Reshaping a nanobody against a TRAM domain protein

The target is a TRAM domain-containing protein from Bacteroidota, possibly just one domain of it: MGGGGSYSRYSRRIPDNNPEDNCDKLHFITDLQKIQQNITKYNVDDILEVKLDVVNNIYVEGNHGICGYITAMSATQLIRCLKKGKQFIATILSISNTSCRVEVTPL

The starting binder is a 124-residue nanobody: QVQLVESGGGLVQAGGSLKVSCAASGREDNILFTAWFRQAPGKEREFVSGIGRRGGKFYADSVKGRFTISRDNTKNTVSLQMDSLKPEDTAVYYCAAFERTSDDGGNLELETYWGQGTQVTVSS

The two are predicted to dock like this:
């Protein structure tokens, strides 16, 4: 089960109440925060890397530098998964000079 | 439909190099992300490296600095140059293409297409 607005494609027999992080199912849509001025260099469908800095800020970075930050409700789980070495991409769904909506997908 | 064909696997001594390649055909213009995964016996399939349509490159920590992904747009081919190979790199390597899908509900998902896999074996 992912964050707001996302869907799980599976209804297989996986218990929902387990306390463990399921990093393979952490999949959600969010608007990036702290949008950087280089945002104008990116386009819909661009694939970005989801990264963690030393103070646990989640940022999203492409070939033209950092695009913005993730502070969504799933951020705590995402931090734990990133610290375990699980990788995620962010796919740009919509973009303007001041906004960027991404879909975060585990690899 | 998208078709993926891998090549270039084989047997190599530790410290050696191999290049695996993935040729795409069909609806390759819809592919947003092409990636290599690997699966060793008794382990789950894991991400190795990927490349976005606009050139962004991604690597798992375990292969950074040793593996290099590249794309030849004239041949619709994505390649993984694997240097400084270790026995731990032994696995079947799978090419995967991530295609944007849309449905009437406005949901966007990446649909994954897989190649057949190519065996890479690194001997001690």
């Amino acid at each position: 089960m992912g964050g707001g607005g996302s869907y799980s494609r599976y209804s297989r027999r996986i218990p929902d109440n387990n306390p463990e992080d399921n990093c393979d199912k952490l999949h959600f849509i969010t608007d990036l925060q702290k949008i950087q001025q280089n945002i104008t260099k990116y386009n819909v469908d661009d694939i970005l890397e989801v990264k963690l800095d030393v103070v646990n800020n989640i940022y999203v970075e492409g070939n033209h530098g950092i695009c913005g930050y993730i502070t969504a409700m799933s951020a705590t789980q995402l931090i734990r998964c990133l610290k375990k070495g699980k990788q995620f991409i962010a796919t740009i769904l919509s973009i303007s000079n001041t906004s960027c909506r991404v879909e975060v997908t585990p690899l | 439909q998208v078709q993926l064909v891998e090549s270039g696997g084989g047997l190599v001594q530790a410290g050696g190099s191999l290049k695996v390649s993935c040729a795409a055909s069909g609806r390759e213009d819809n592919i947003l992300f092409t990636a290599w995964f690997r699966q060793a016996p008794g382990k789950e399939r894991e991400f190795v490296s990927g490349i976005g349509r606009r050139g962004g490159k991604f690597y798992a920590d375990s292969v950074k600095g040793r593996f290099t992904i590249s794309r030849d747009n004239t041949k619709n081919t994505v390649s993984l140059q694997m240097d400084s190979l270790k026995p731990e790199d032994t696995a079947v390597y799978y090419c995967a293409a991530f295609e944007r899908t849309s449905d009437d509900g406005g949901n966007l998902e990446l649909e994954t297409y897989w190649g057949q896999g190519t065996q890479v074996t690194v001997s001690s």

The site lies mostly on the target's strands, which carry the hydrophobic I47, L48, I89 and L93 and the acidic D45, D46, E49 and E103. Target loops add N63, Q87 and L107. Residues are numbered sequentially along each chain, with no antibody scheme, and every swap is in the binder. All structures and outcomes here are computed, and none has been measured in an experiment.

What happens to predicted affinity with F33K+F58M? The binder's F33, in CDR1, rests on target I47, I89 and L107, while its F58, in CDR2, lies against target I47, L48 and E49. Predicted affinity falls sharply, and no reliable bound structure emerges. Putting a charged lysine on a hydrophobic patch is a plausible cause, but the two swaps can't be judged separately. The starting design stays.

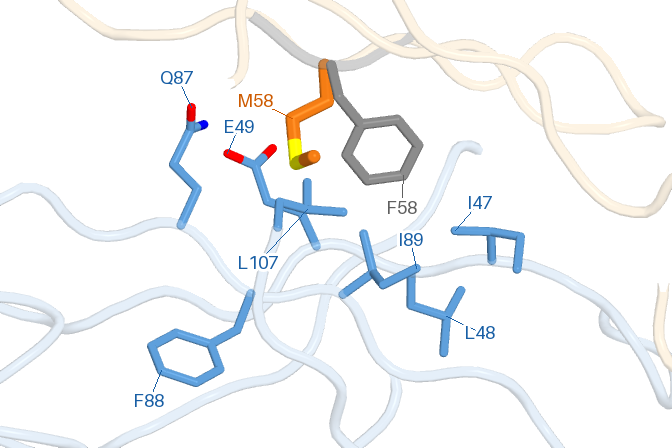
F58M overlaid on the earlier design's pose near target I47, L48 and E49, with the old side chain gray, the new one orange and target residues blue. Only one of the repeated predictions is pictured each time, with dashes for its possible hydrogen bonds; only those that persist from model to model count as bonds in the text.

Is predicted binding impaired by F33W, which puts a larger aromatic where F33 meets target I47, I89 and L107? Yes, it is impaired. The tryptophan keeps I47 and I89 but not L107, and the binder shifts. The double ring may be too bulky for this spot.

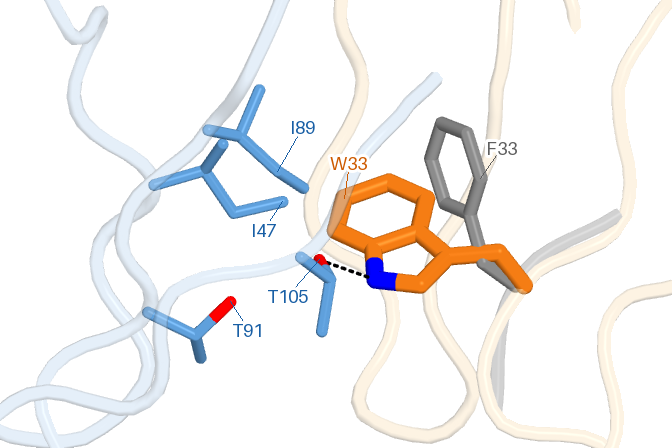
F33W near target I47, I89 and T91, with the old binder overlaid on the new pose.

Does G52K, at a CDR2 glycine that only grazes target I47, hurt predicted binding? Yes, badly, and the complex can no longer be modelled with confidence. There is probably little room for a long, charged side chain so close to I47, or the loop may need glycine's flexibility.

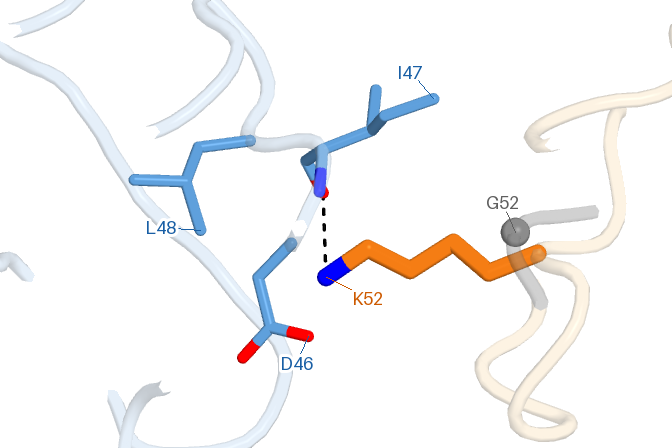
G52K near target D46, I47 and L48.

If only gains in predicted binding count, does S102D+G106A qualify? Both positions are in CDR3, and neither has a lasting contact with the target. It qualifies: predicted binding goes up, and this becomes the best design so far. The binder shifts, but the new residues make no lasting contacts either, so the contacts don't explain the gain. A change in the loop's shape is one possibility.

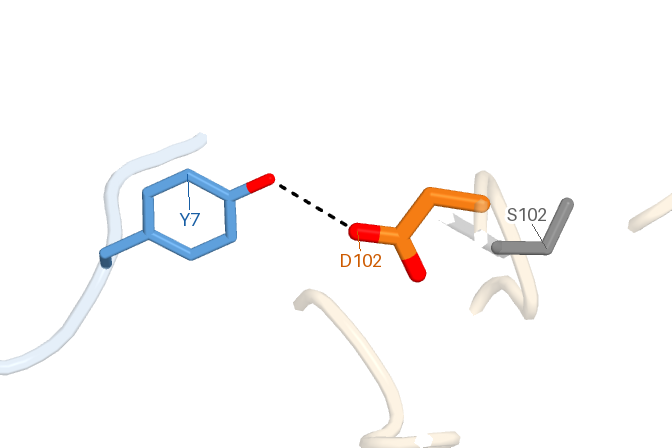
S102D near target Y7.

How does predicted affinity respond to G56L, where a CDR2 glycine just brushes target N63? It rises, and the swap is kept. The leucine settles against target L48, G62 and N63. As the binder adjusts, its L32 picks up target I47 and its F58 picks up target I89. A side chain here seems to fill space that glycine leaves empty.

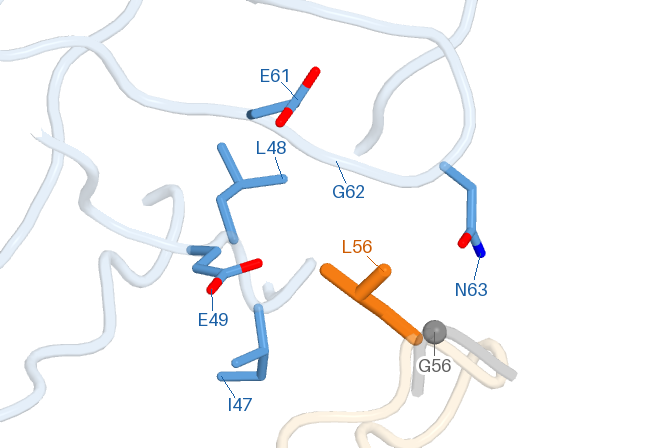
G56L near target L48, G62 and N63.

Is predicted binding weakened by G55V, at the neighboring glycine that also skims target N63? No, it is preserved, though with no gain the swap isn't adopted. Valine still hardly reaches N63. The binder moves, gaining contacts with target T91, E103 and T105 while giving up others with I47 and L93, and these changes may cancel out.

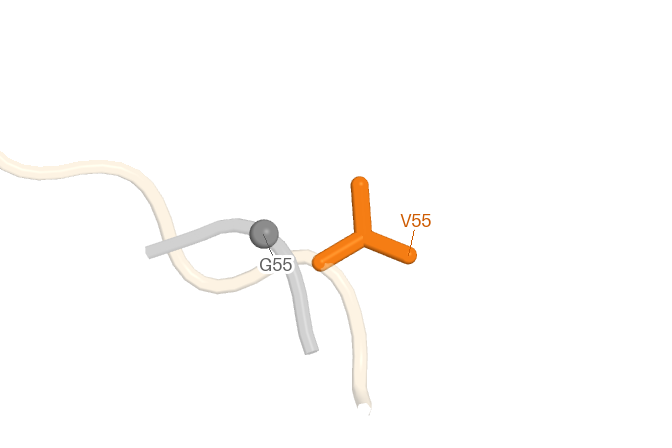
G55V, with no target residue close enough to draw.

Does Y59R+Y113L hurt the modelled binding? The binder's Y59, in CDR2, hydrogen-bonds through its backbone to target Q87, and its Y113, in CDR3, has no regular partner on the target. No, predicted binding is essentially unchanged, and the pair is set aside. R59 keeps the bond despite a shift in pose, as a backbone interaction can, and L113 stays clear of the target.

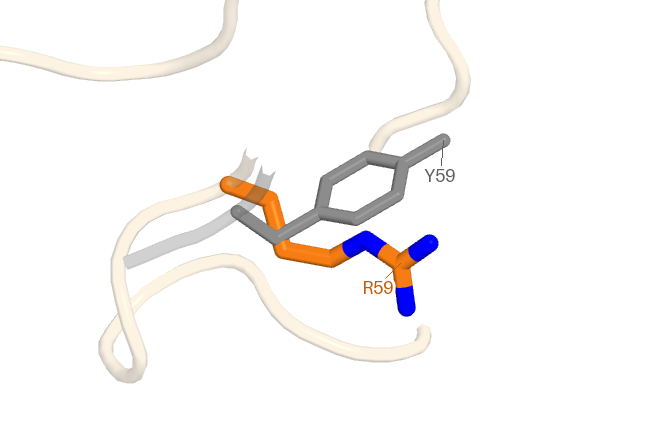
Y59R, with no target residue within drawing range.

Does L32G qualify as a predicted improvement? The binder's L32, in CDR1, lies against target D45 and I47. It doesn't: predicted binding drops steeply, with no dependable pose. Glycine removes the side chain that covers those residues and may also loosen the loop.

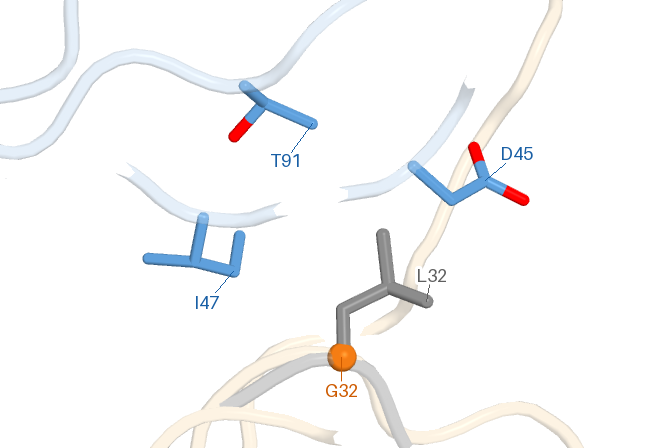
L32G overlaid on the earlier design's pose, near target D45, I47 and T91.

What does L32Y, replacing that same leucine over target D45 and I47, do to predicted affinity? It lowers it greatly. The tyrosine touches target I47 and T91 but leaves D45, and the binder is displaced, parting its F98 from target L107 and its E109 from target H27. With both a smaller and a larger residue failing, this position appears to need something close to leucine's size and shape.

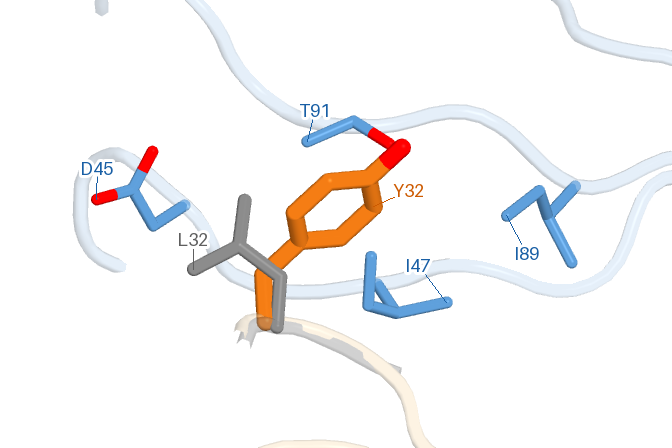
L32Y near target D45, I47 and T91.

Is predicted binding impaired by F98K+T112N? Both are in CDR3, where F98 leans on target L107 and T112 makes no consistent contact. Yes, it is impaired. K98 forms a salt bridge with target E103, which also gains contacts from binder T101 and L108, while N112 remains unengaged. But the shifted binder loses packing on target L107, I47, Q87 and L93. The new interactions apparently fail to repay that loss, though neither swap is tested alone.

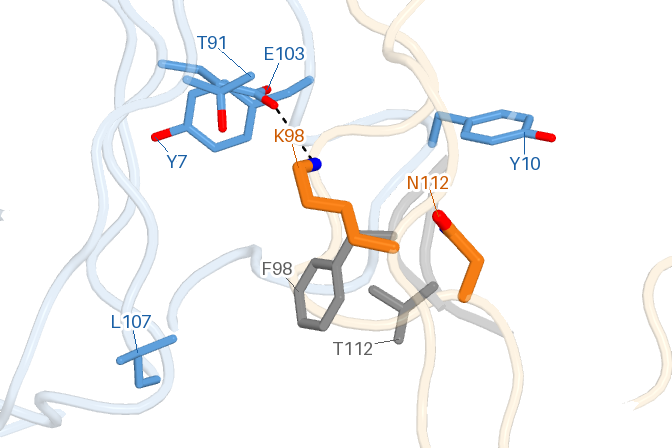
F98K+T112N near target T91, E103 and L107.

Does F98L+L108I hurt predicted binding? In CDR3, F98 rests on target L107 and L108 on target L93. No, it stays about level, and the pair isn't kept. L98 only brushes target I47, I89 and T91, and I108 only brushes target V44 and L93. The binder resettles, losing some contact with target I47 and H27 while its L110 gains T91 and E103, which may compensate.

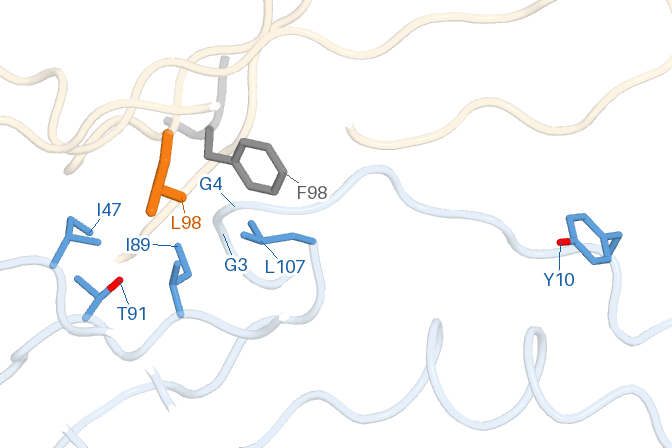
F98L near target I47, I89, T91 and L107.

Does L56N make the cut as a predicted gain? It replaces the leucine nestled against target L48, G62 and N63. It doesn't: predicted binding is flat, so leucine stays. The asparagine instead hydrogen-bonds to the backbone of target I47. This suggests that position 56 benefits from a side chain that reaches the target, whether by packing or by a polar bond.

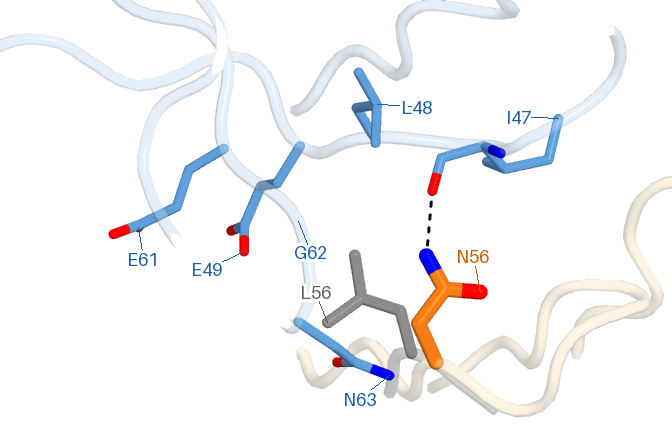
L56N near target I47, L48, G62 and N63.

Which way does predicted affinity move with F58Y, which adds a hydroxyl to the ring covering target I47, L48, E49 and I89? It falls. The tyrosine gains a hydrogen bond to the backbone of target I47 but lets go of I89. In the shifted pose, binder L32 also loses target I47 and binder L56 loses target G62. Accommodating the hydroxyl may cost more packing than the bond is worth.

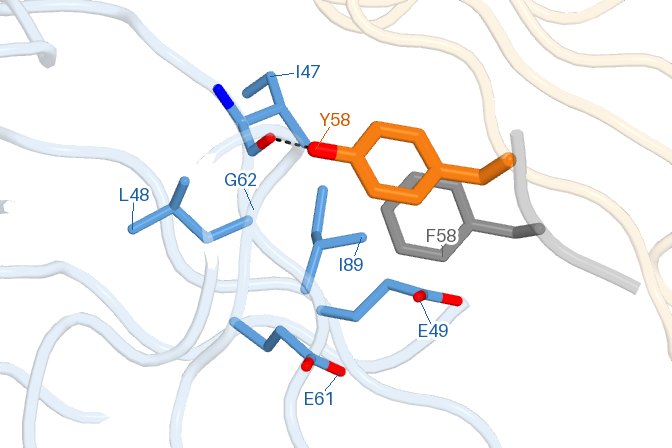
F58Y near target I47, L48, E49 and I89.

Is predicted binding impaired by F33Y, the same change at the ring touching target I47, I89 and L107? Not at all; it is enhanced, giving a new best design so far. Y33 holds I47 and I89. The binder shifts, so that its R54 hydrogen-bonds to the backbone of target K41, its L56 reaches target I47 and its F58 reaches target L107, while L32, F37 and F47 give up some packing. Tyrosine leaves L107 just as tryptophan does, so that loss alone can't explain tryptophan's result. The single ring probably fits better, and the gain may come from the new pose.

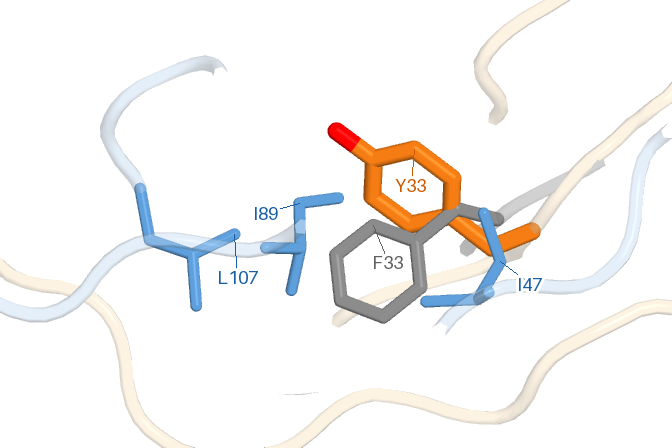
F33Y near target I47, I89 and L107.

Does N107P, at a CDR3 asparagine in faint contact with target I29, L93 and E103, hurt predicted binding? Yes, severely. The proline packs against target I29, but the binder moves and its R54 loses the bond to target K41. The contacts hardly account for so large a drop. Proline's rigid backbone may force the loop into a less suitable shape.

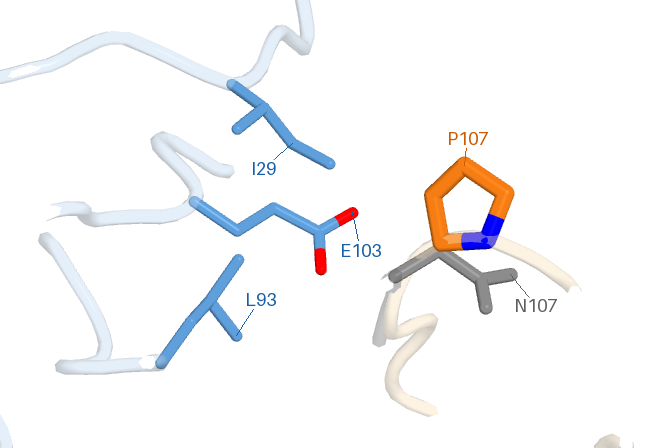
N107P near target I29, L93 and E103.

Does K57I+F58I+R100K qualify as a gain in predicted binding? In CDR2, K57 grazes target E49 and F58 now spans target I47, E49, I89 and L107. In CDR3, R100 forms a salt bridge with target D45. It qualifies: predicted binding goes up, and all three swaps are carried forward. I57 has no lasting contact, I58 touches only E49, and K100 both keeps the salt bridge and packs against D45. Binder L32, F37 and F47 regain target I47, L107 and Q87 respectively, though contacts with target N43, N63 and E103 are lost. The binder may simply sit better, but no one swap can take the credit.

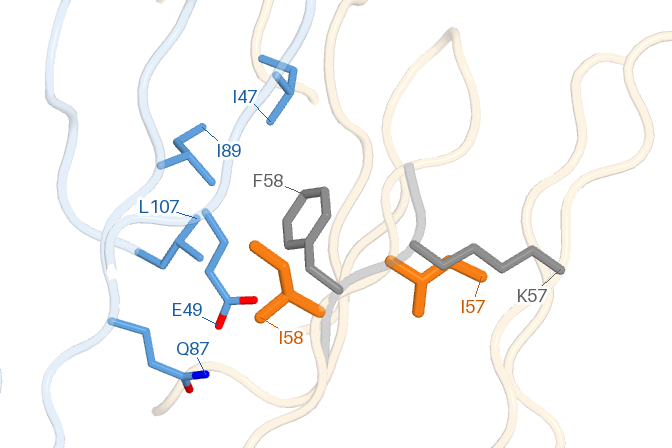
F58I and K57I near target I47, E49, I89 and L107.

What is the predicted effect of Y33N+Y59Q+K100R? The binder's Y33 now covers target I47, I89 and L107, its Y59 backbone bonds to target Q87, and its K100 pairs with target D45. Predicted affinity collapses, and no trustworthy pose remains. Losing the ring at 33 is the likeliest cause, since earlier designs tolerate arginine at both 59 and 100, but this variant doesn't isolate it.

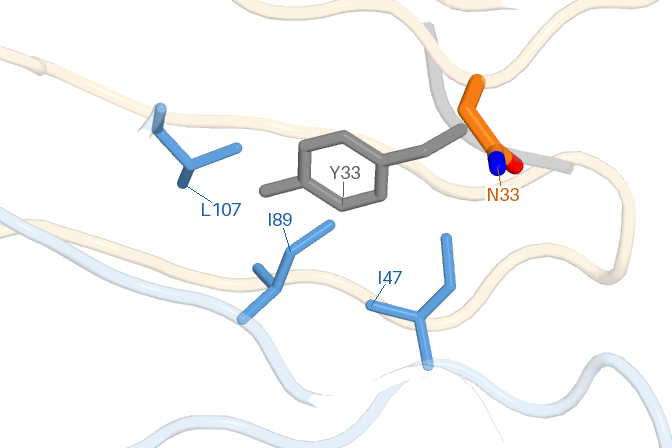
Y33N near target I47, I89 and L107.

Is predicted binding weakened by Y59D, at the residue whose backbone bonds to target Q87? No, it is preserved, and tyrosine stays. Aspartate makes the same bond, as arginine does. With either charge tolerated, the side chain here seems to matter little.

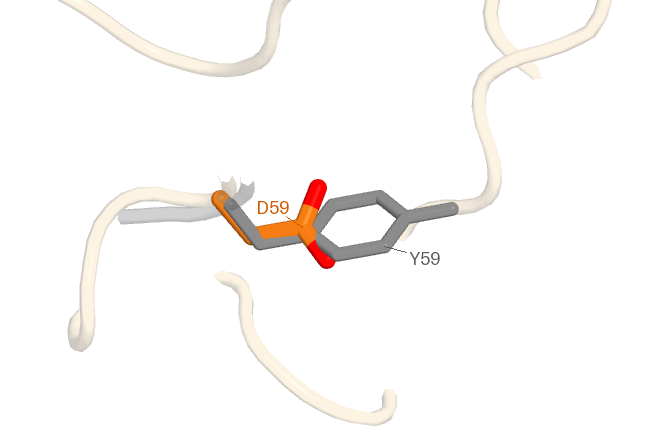
Y59D, with no target residue near enough to show.

Does L110I hurt predicted binding? This CDR3 leucine hydrogen-bonds through its backbone to target E103. No, predicted binding is essentially unchanged, so the swap isn't kept. Isoleucine retains the bond and packs on target T91 and E103. Binder F98 gains target I89 and binder L108 gains target H27 and F28, while binder K100 loses its packing on target D45. The added contacts bring no clear advantage.

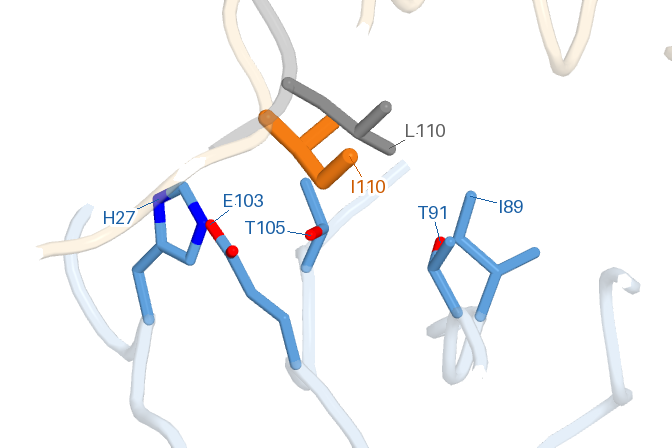
L110I near target T91, E103 and T105.

The best design overall carries F33Y+G56L+K57I+F58I+R100K+S102D+G106A. It is predicted to bind far better than the start, with a confidently modelled interface: QVQLVESGGGLVQAGGSLKVSCAASGREDNILYTAWFRQAPGKEREFVSGIGRRGLIIYADSVKGRFTISRDNTKNTVSLQMDSLKPEDTAVYYCAAFEKTDDDGANLELETYWGQGTQVTVSS

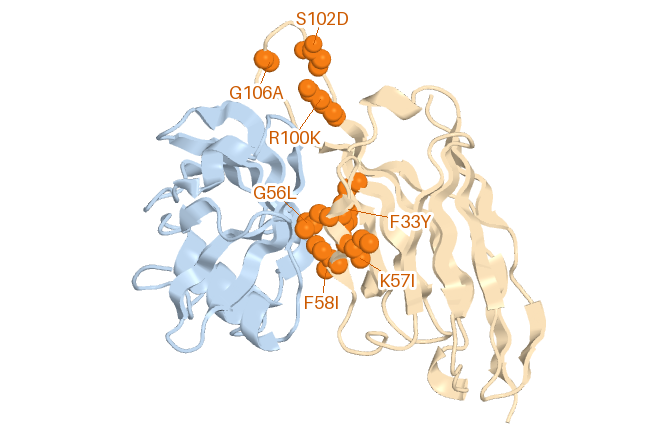
The final complex, with the target pale blue, the binder pale orange and the side chains that differ from the start as orange spheres.

The predictions favor a binder that covers the target's hydrophobic I47, I89 and L107 with well-sized side chains. That means leucine at binder position 32 and a single aromatic ring at 33, preferably tyrosine, supported by F37, F47 and F98 around target L107. Position 56 does well with leucine or asparagine reaching toward target I47 and L48, and 58 can be isoleucine, at least alongside I57 and K100. Beside that patch, the favored design pairs its basic R54 and K100 with target D46 and D45. Binder positions 59 and 110 bond to target Q87 and E103 through the backbone and allow some freedom of side chain.

The predictions argue against glycine or tyrosine at binder position 32, tryptophan at 33, lysine at 52, tyrosine at 58 and proline at 107. Lysine or asparagine at 33 and lysine at 98 are also suspect, though seen only in combinations. On this target, a new hydrogen bond or salt bridge is not enough to ensure a predicted gain, particularly when it disturbs the surrounding packing.